The starting design was a 113-residue nanobody that sat against helices and loops of an antibiotic biosynthesis monooxygenase from Hahella, using all three CDRs and part of its framework.

Target sequence: MIRIIIERYVDNSLEEHYETAAKRILQGAVQAPGFISGESLRDMQDSTHRVLLSTWATVQHWQQWHSSPQRHALMAELAPMLEREEKVTLLDHYD

Starting nanobody: DVQLQASGGGSVQAGGSLRLSCVASQNVAELFATGWYRQVPGSQRERVALIFGGEPEYAGSVEGRFTISRDNAKNSIYLQMNNLKPEDSAVYYCRALYKRSYWGQGTQVTVSS

The two are predicted to dock like this:
């Protein structure tokens, strides 16, 4: 299992549209092979800062979803609402 | 890049009307969203009107008085402002969302009481 952290900075004037678009992406991810769980979180000190935590069976499953035409199309609607590009961090368990 | 050029600002008495225009360098039918924002000195820019996904949206303070529209043939976005109030005085900026966010230069609207 791996964990994915996605960090986004959202224009406050577009918050409702962002949340709608982000929900559609999450709905797609929930149906993707290898998806295990996900959480959408807000930074309590910066209302523009959004954090998505997800767990996937393998890196390959994440990469298949991340590079999918479906995700790409959904991100094309979401990306213009961000103040900067999303930051994606791939994490494995430390033993 | 999308270039946006705003015009149509000016001075008007309370209760009057103005129409702002914004010409885009990109085909406006290809834009994900278009809108108008306003800013008074010392404040953050606030959303006035937005077209996103086909339906217009308005700030509560302008609903029923302002109408946003677009003209695909002229690559233009408009803001019809009716029943203007002194609190509507601001610099107005048009905005387009296309791969990223783009802003026009401002046009001043001044409403005298």
């Amino acid at each position: 299992m791996i964990r994915i952290i996605i960090e986004r900075y959202v224009d406050n004037s577009l918050e409702e549209h962002y949340e709608t678009a982000a929900k559609r992406i999450l709905q797609g991810a929930v149906q993707a092979p290898g998806f295990i769980s996900g959480e959408s979180l807000r930074d309590m000190q910066d209302s523009t800062h959004r954090v998505l935590l997800s767990t996937w069976a393998t890196v390959q499953h994440w990469q298949q979803w991340h590079s999918s035409p479906q995700r790409h199309a959904l991100m094309a609607e979401l990306a213009p609402m961000l103040e900067r590009e999303e930051k994606v961090t791939l994490l494995d368990h430390y033993d | 890049d999308v270039q946006l050029q705003a015009s149509g600002g000016g001075s008007v008495q309370a209760g009057g009307s103005l129409r702002l225009s914004c010409v885009a360098s990109q085909n406006v039918a290809e834009l994900f969203a278009t809108g108008w924002y306003r800013q008074v000195p010392g404040s953050q820019r606030e959303r006035v009107a937005l077209i996103f996904g086909g339906e217009p949206e308005y700030a509560g303070s302008v609903e029923g008085r302002f109408t946003i529209s677009r003209d695909n043939a002229k690559n233009s976005i408009y803001l019809q402002m009716n029943n203007l109030k002194p609190e509507d005085s601001a610099v107005y900026y048009c905005r387009a969302l296309y791969k990223r966010s783009y802003w026009g230069q401002g046009t001043q609207v001044t409403v005298s009481s």

All structures and outcomes here are a model's predictions, plausible but untested by experiment. Numbering runs sequentially along each chain and follows no antibody scheme.

The binder's Tyr37, Arg47 and Arg95 hydrogen-bonded to the target's Ser13, and Arg95 also formed a salt bridge with target Asp11. From CDR2, Phe52 lay against the target's His17 and Met81, while Glu57 hydrogen-bonded to that histidine. Phe32 of CDR1 rested on target Ala76 and Glu77, and Leu97 of CDR3 on target Leu14 and Pro80. Each trial modified the best design so far, the baseline.

The first trial changed Ser101 to Asp in CDR3, where the serine grazed target Pro80. Predicted binding was reduced. The variant could not be placed with confidence, so there were no contacts to show whether charge or size was responsible.

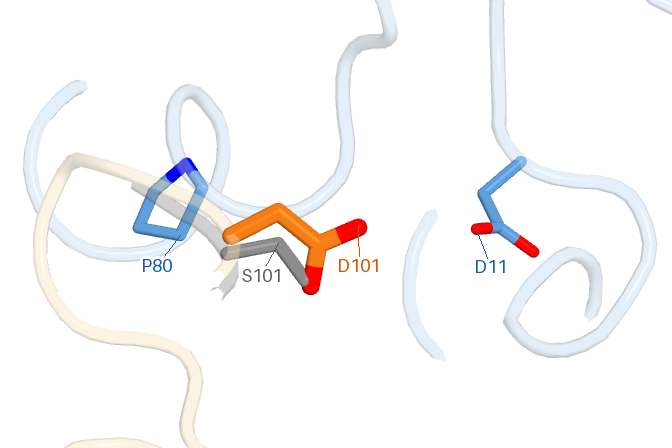
Ser101 to Asp, overlaid on the baseline pose near target Asp11 and Pro80, with the old side chain gray, the new one orange and target residues blue. Each close-up shows one of several predicted models, with close polar atoms joined by dashes; the discussion ignores those that don't recur across predictions.

Next door, Arg100 to Met replaced another residue in light contact with target Pro80. Predicted binding was essentially unchanged, and the arginine stayed. Methionine brushed the target's Ala79, Pro80 and Arg84, probably too lightly to add much.

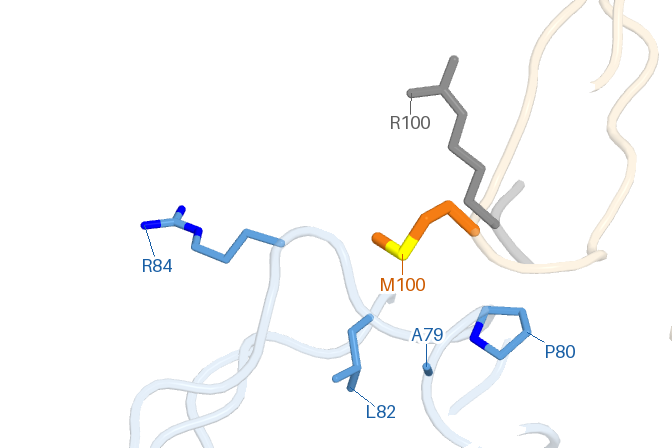
Arg100 to Met, with target Ala79, Pro80, Leu82 and Arg84.

Ser101 to Arg revisited the serine beside target Pro80, this time with a positive charge. The substitution was predicted to impair binding, and no reliable pose emerged. Since both charges had fared badly, the serine's small size may have been what mattered.

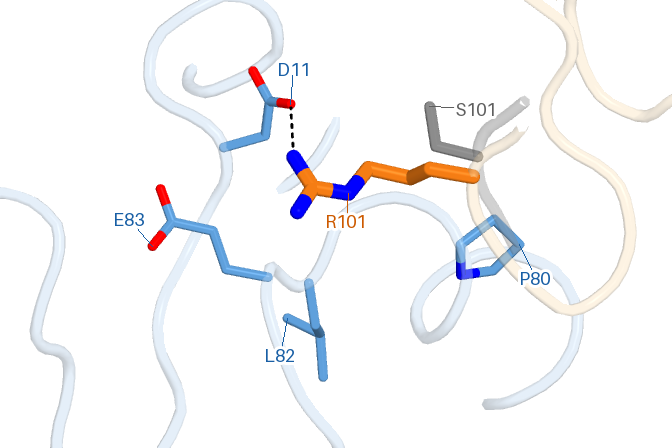
Ser101 to Arg, with target Asp11, Pro80, Leu82 and Glu83.

Lys99 to Gly removed a CDR3 side chain that skimmed the target's Ala79 and Pro80. The variant was inferior by the score, and its placement was uncertain. Glycine may have loosened the loop, although no contacts were available to support that idea.

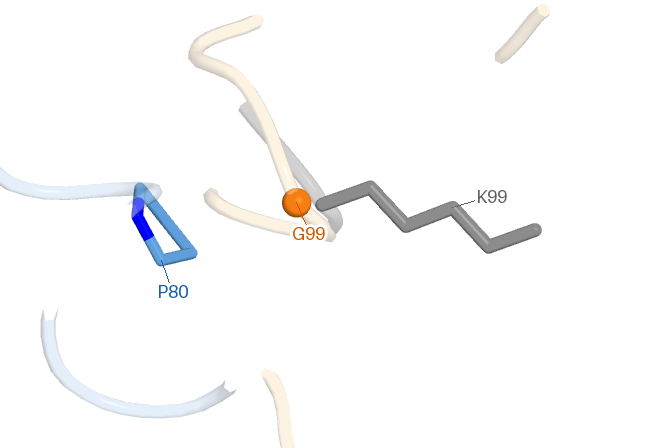
Lys99 to Gly, overlaid on the baseline pose near target Pro80.

In CDR1, Phe32 to Leu exchanged the ring lying on target Ala76 and Glu77 for a smaller, branched side chain. Predicted binding improved, and this became the baseline. Leu32 kept the contact with Glu77 and traded Ala76 for Pro80, suggesting that it fitted more comfortably between the glutamate and the nonpolar proline ring.

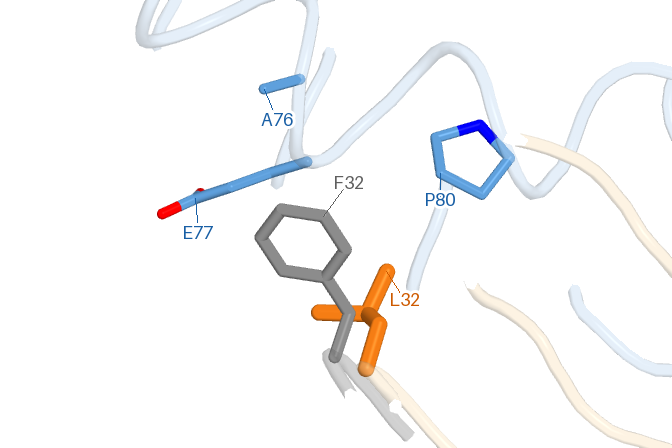
Phe32 to Leu, with target Ala76, Glu77 and Pro80.

The sixth trial combined Leu32 to His, Phe52 to Tyr and Glu57 to Asp. The leucine had touched target Glu77 and Pro80, the phenylalanine His17 and Met81, and the glutamate had hydrogen-bonded to His17. Predicted binding was greatly reduced, with no dependable pose. Added polarity at two packing positions or a shorter reach toward His17 could have contributed, but the effects could not be separated.

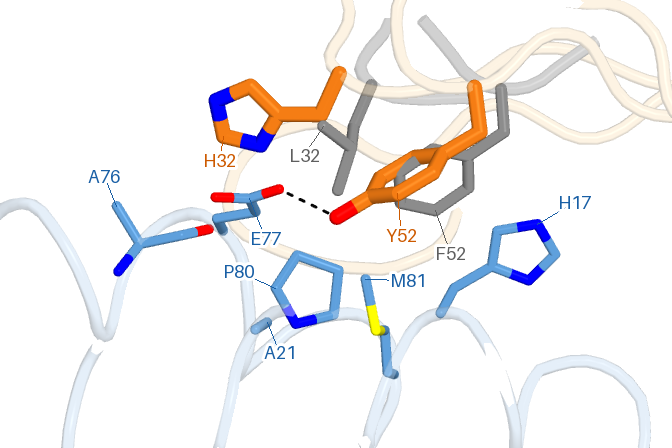
Phe52 to Tyr and Leu32 to His, with target His17, Ala21, Ala76, Glu77, Pro80 and Met81.

Leu31 to Phe altered a CDR1 residue that had no consistent contact with the target. The result was superior by the score and was carried forward. Phenylalanine made no lasting contact either, so the interface did not explain the gain; an effect on loop shape was one possibility.

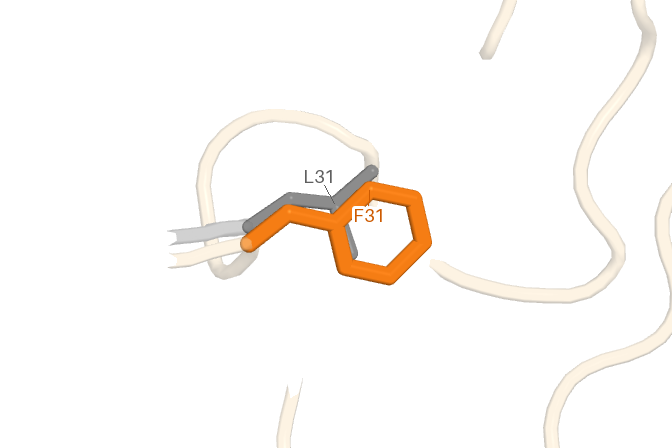
Leu31 to Phe, with no target residue near enough to draw.

Ala33 to Gly in CDR1 then came together with Lys99 to Arg and Arg100 to Leu in CDR3. The alanine had no stable target contact, while both basic residues grazed target Pro80, and Lys99 also Ala79. The combination was predicted to improve binding, and all three entered the baseline.

Gly33 and Arg99 behaved much like their predecessors, but Leu100 settled against the target's Leu82, Arg84 and Glu85. Binder Ser101 gained a backbone-to-backbone hydrogen bond with Leu82, and target Glu83 acquired a salt bridge from Arg95 and a hydrogen bond from framework Trp103. Meanwhile, Leu32 let go of target Glu77, and Leu97 of target Leu14. Closer engagement of the target loop from Leu82 to Glu85 probably outweighed those losses, though no single substitution could be credited.

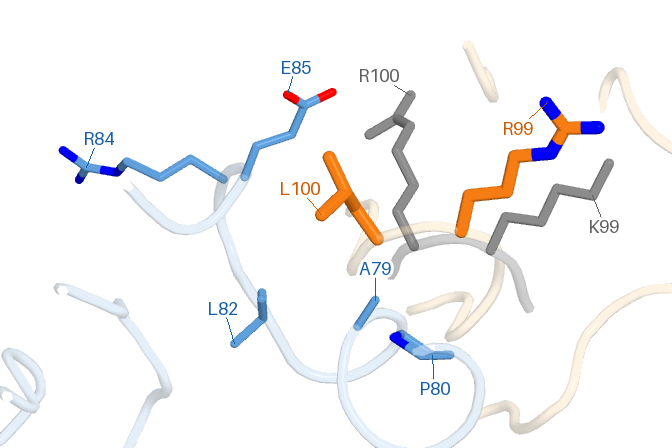
Arg100 to Leu and Lys99 to Arg, with target Ala79, Pro80, Leu82, Arg84 and Glu85.

Leu32 to Gln put a polar side chain where the leucine now rested on target Pro80. The two designs were about level by the score, so leucine remained. Glutamine preserved the proline contact and hydrogen-bonded to the backbone of target Ala76, perhaps just repaying the cost of taking an amide out of water.

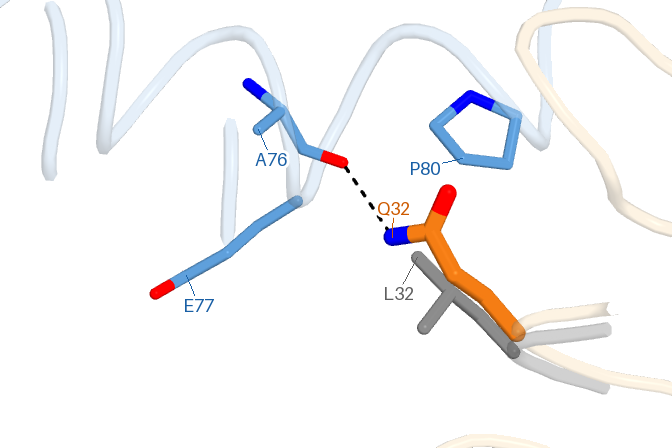
Leu32 to Gln, with target Ala76, Glu77 and Pro80.

Gly53 to Lys added a long, positive side chain at a CDR2 position with no persistent target contact. Predicted binding was improved, and the lysine was kept. It lay along target Glu77 and formed a salt bridge with it, while the binder's Leu32 and Leu97 regained Glu77 and Leu14, respectively. These gains apparently outweighed any repulsion from the target's nearby Arg24.

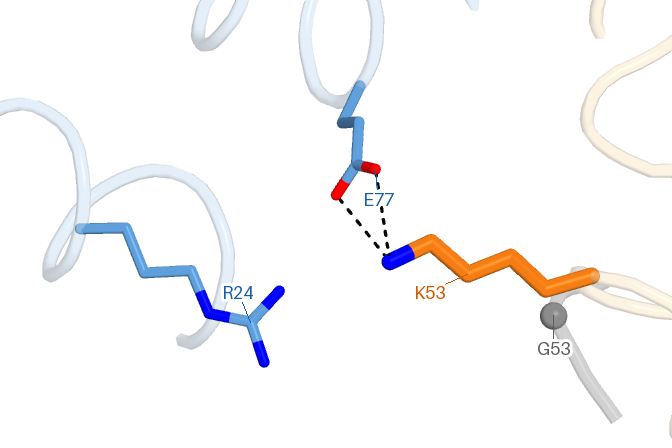
Gly53 to Lys, with target Arg24 and Glu77.

In CDR3, Tyr98 to Ser removed a ring that only brushed target Pro80. This left predicted binding about the same and was not adopted. Serine made a similarly light contact, and binder Arg99 gained a salt bridge with target Glu85. Either the ring contributed little or the new bridge made up for it.

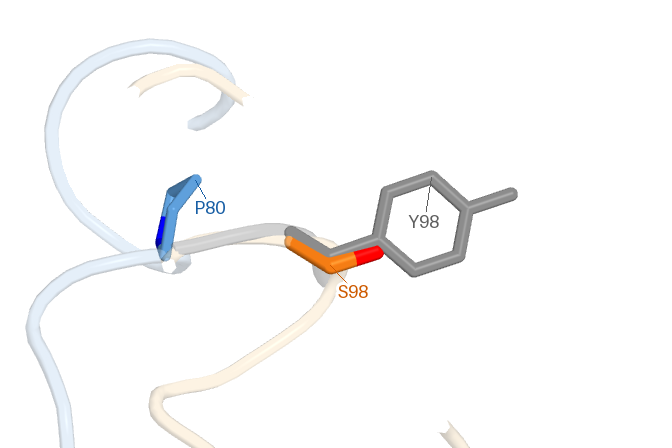
Tyr98 to Ser, with target Pro80.

Leu100 to Trp enlarged the residue seated on the target's Leu82, Arg84 and Glu85. By the score it was inferior to the baseline. Tryptophan held Arg84 and Glu85 but lost Leu82, and the hydrogen bond from binder Trp103 to target Glu83 disappeared. The bulky indole probably could not sit as closely against this loop.

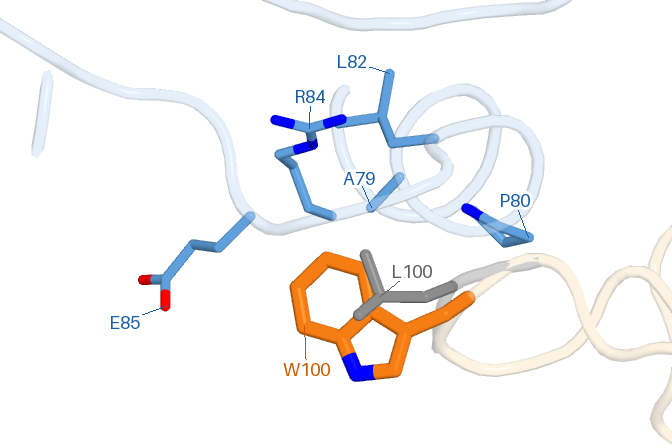
Leu100 to Trp, with target Ala79, Pro80, Leu82, Arg84 and Glu85.

Phe52 to Tyr was then tried alone, adding a hydroxyl to the ring against target His17 and Met81. Predicted binding was effectively unchanged, and phenylalanine stayed. Tyrosine retained only the His17 contact, which seemed sufficient. That pointed toward the other substitutions, or their combination, in the sixth trial, although the baseline had since changed.

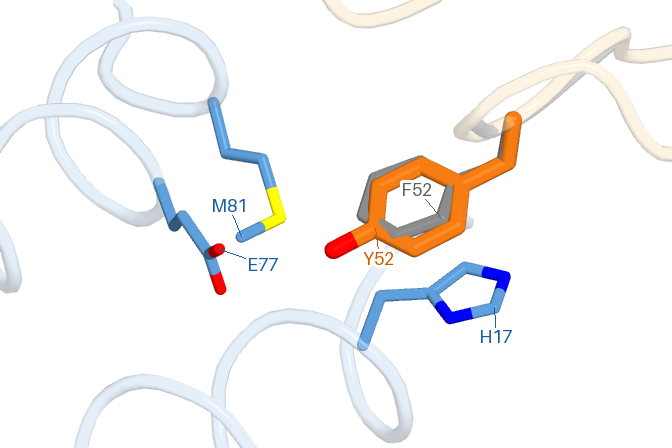
Phe52 to Tyr, with target His17, Glu77 and Met81.

Tyr98 to Asp placed a negative charge where the tyrosine skimmed target Pro80. It was predicted to impair binding severely. The light proline contact survived, but Arg95 lost its packing on target Leu14 and its bridge to Glu83, and Leu100 came off target Leu82. Because serine had been tolerated, the charge was a likelier cause than the missing ring, perhaps by disturbing CDR3 near an acidic stretch of the target.

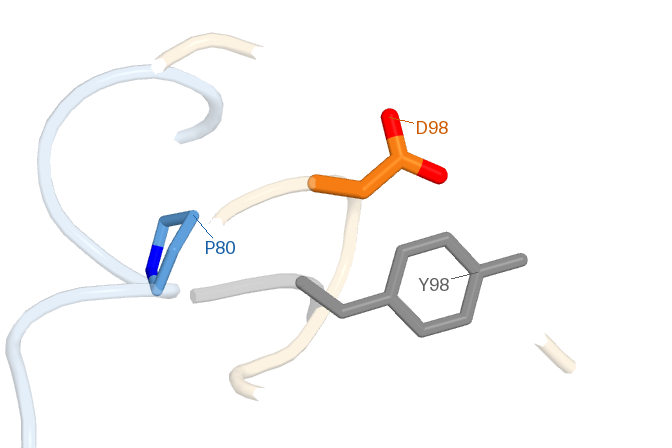
Tyr98 to Asp, with target Pro80.

Arg95 to Met neutralized the CDR3 residue that bridged the target's Asp11 and Glu83, hydrogen-bonded to Ser13 and leaned on Leu14. Predicted binding held roughly steady, and the baseline kept its arginine. Methionine only grazed Leu14, and both Tyr37 and Arg47 lost their hydrogen bonds to Ser13. However, framework Arg45 took over the bridge to Asp11, Tyr37 packed against Leu14, and Leu100 reached Glu83, so other binder residues appeared to compensate.

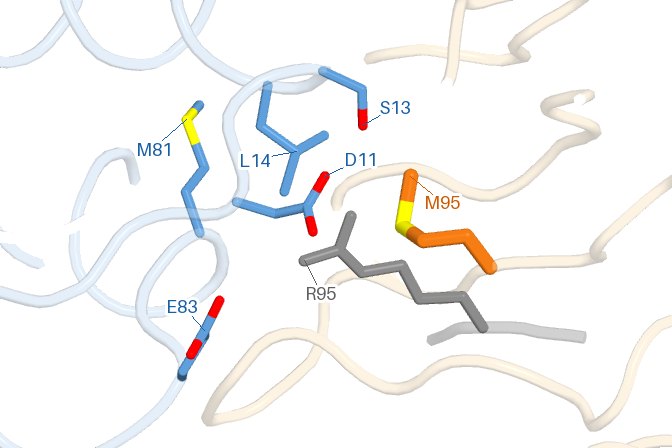
Arg95 to Met, with target Asp11, Ser13, Leu14, Met81 and Glu83.

Ser101 to Asn changed a residue whose backbone by now hydrogen-bonded to the backbones of target Pro80 and Leu82. Predicted binding was reduced. Asparagine kept both bonds, added another to the Leu82 backbone and touched target Glu83, but Leu100 lost target Glu85 and Trp103 its bond to Glu83. Even a modestly larger side chain seemed to make room at its neighbors' expense.

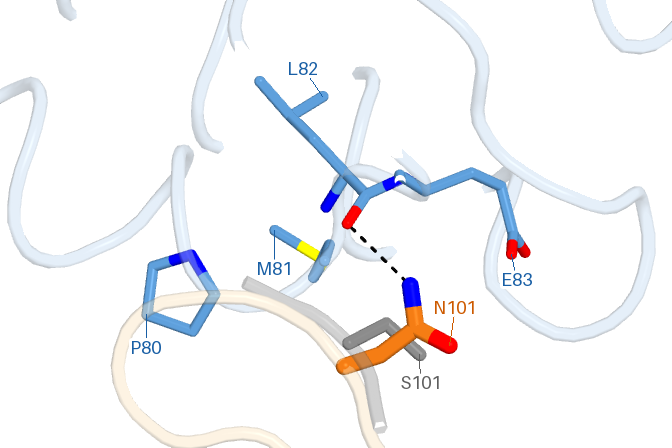
Ser101 to Asn, with target Pro80, Met81, Leu82 and Glu83.

Leu97 to Asp introduced a carboxylate where CDR3 lay on target Leu14 and Pro80. The variant was far inferior by the score. The nanobody adopted a different pose, in which aspartate touched Pro80 but not Leu14. Burying a charge between two nonpolar residues was probably too costly for the original arrangement to hold.

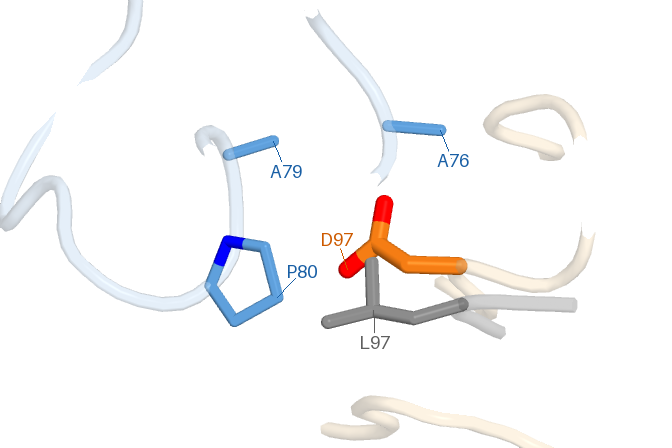
Leu97 to Asp, with the baseline overlaid on the variant's pose near target Ala76, Ala79 and Pro80.

Glu57 to Lys, Arg95 to His and Ser101 to Trp were made together. On the target, the glutamate had engaged His17, the arginine Asp11, Ser13, Leu14 and Glu83, and the serine the backbones of Pro80 and Leu82. Predicted binding fell sharply, and the binder could not be reliably positioned. Bulk at position 101 was a reasonable suspect, but the charge reversal and the histidine could also have contributed.

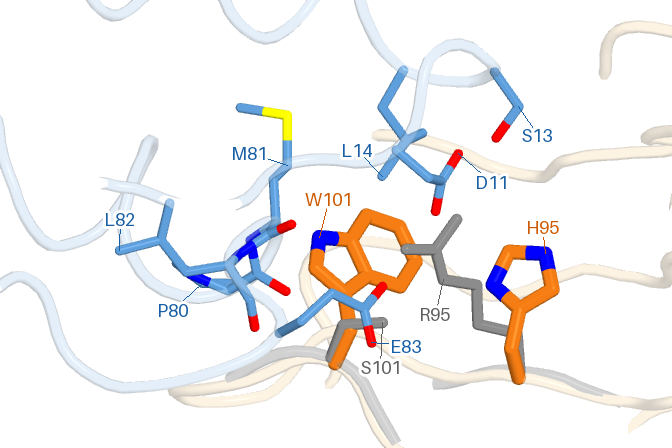
Ser101 to Trp and Arg95 to His, overlaid on the baseline pose near target Asp11, Ser13, Leu14 and Pro80 through Glu83.

Leu32 to Gly removed the CDR1 side chain resting on target Glu77 and Pro80. This was predicted to impair binding greatly. Glycine made no consistent contact, and farther away Arg47 lost its packing on target Ser13, Arg95 its bridge to Glu83, and Leu100 its contact with Leu82. A side chain here evidently helped to seat the wider interface, or so these distant losses suggested.

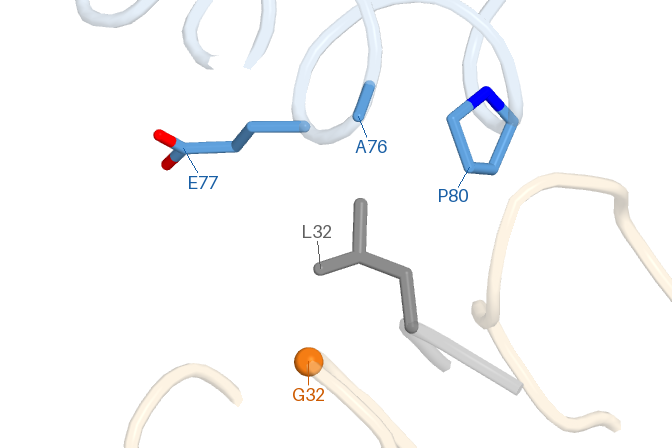
Leu32 to Gly, with target Ala76, Glu77 and Pro80.

The best design was therefore the baseline established in the tenth trial, carrying Leu31 to Phe, Phe32 to Leu, Ala33 to Gly, Gly53 to Lys, Lys99 to Arg and Arg100 to Leu. Its predicted binding was far better than that of the start, and its interface was modeled with confidence.

Final nanobody: DVQLQASGGGSVQAGGSLRLSCVASQNVAEFLGTGWYRQVPGSQRERVALIFKGEPEYAGSVEGRFTISRDNAKNSIYLQMNNLKPEDSAVYYCRALYRLSYWGQGTQVTVSS

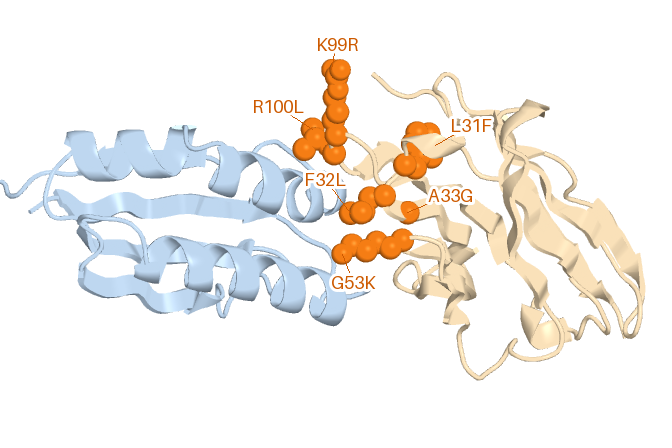
The final complex, with the target pale blue, the binder pale orange and the side chains that differ from the start as orange spheres.

The predictions favored a binder that laid medium-sized nonpolar side chains on and around the target's Pro80: Leu32 against Glu77 and Pro80, Leu97 against Leu14 and Pro80, and Leu100 against Leu82, Arg84 and Glu85. They also favored a small serine at binder position 101, where the two backbones paired, and an aromatic ring at 52 against target His17. Around these, Lys53 met the target's Glu77 and Arg95 its Asp11 and Glu83, while hydrogen bonds ran from Tyr37 and Arg47 to target Ser13, from Glu57 to His17, and from Trp103 to Glu83. Binder Phe31 helped for reasons the contacts did not reveal.

The binder tolerated glutamine at 32, tyrosine at 52, serine at 98 and even methionine at 95, each tried singly. The predictions argued against glycine at 32 or 99, aspartate at 97 or 98, tryptophan at 100, and enlarging Ser101. Overall, they rewarded covering the target's proline and the loop beyond it closely, without crowding, while offering positive charge to the acidic residues alongside.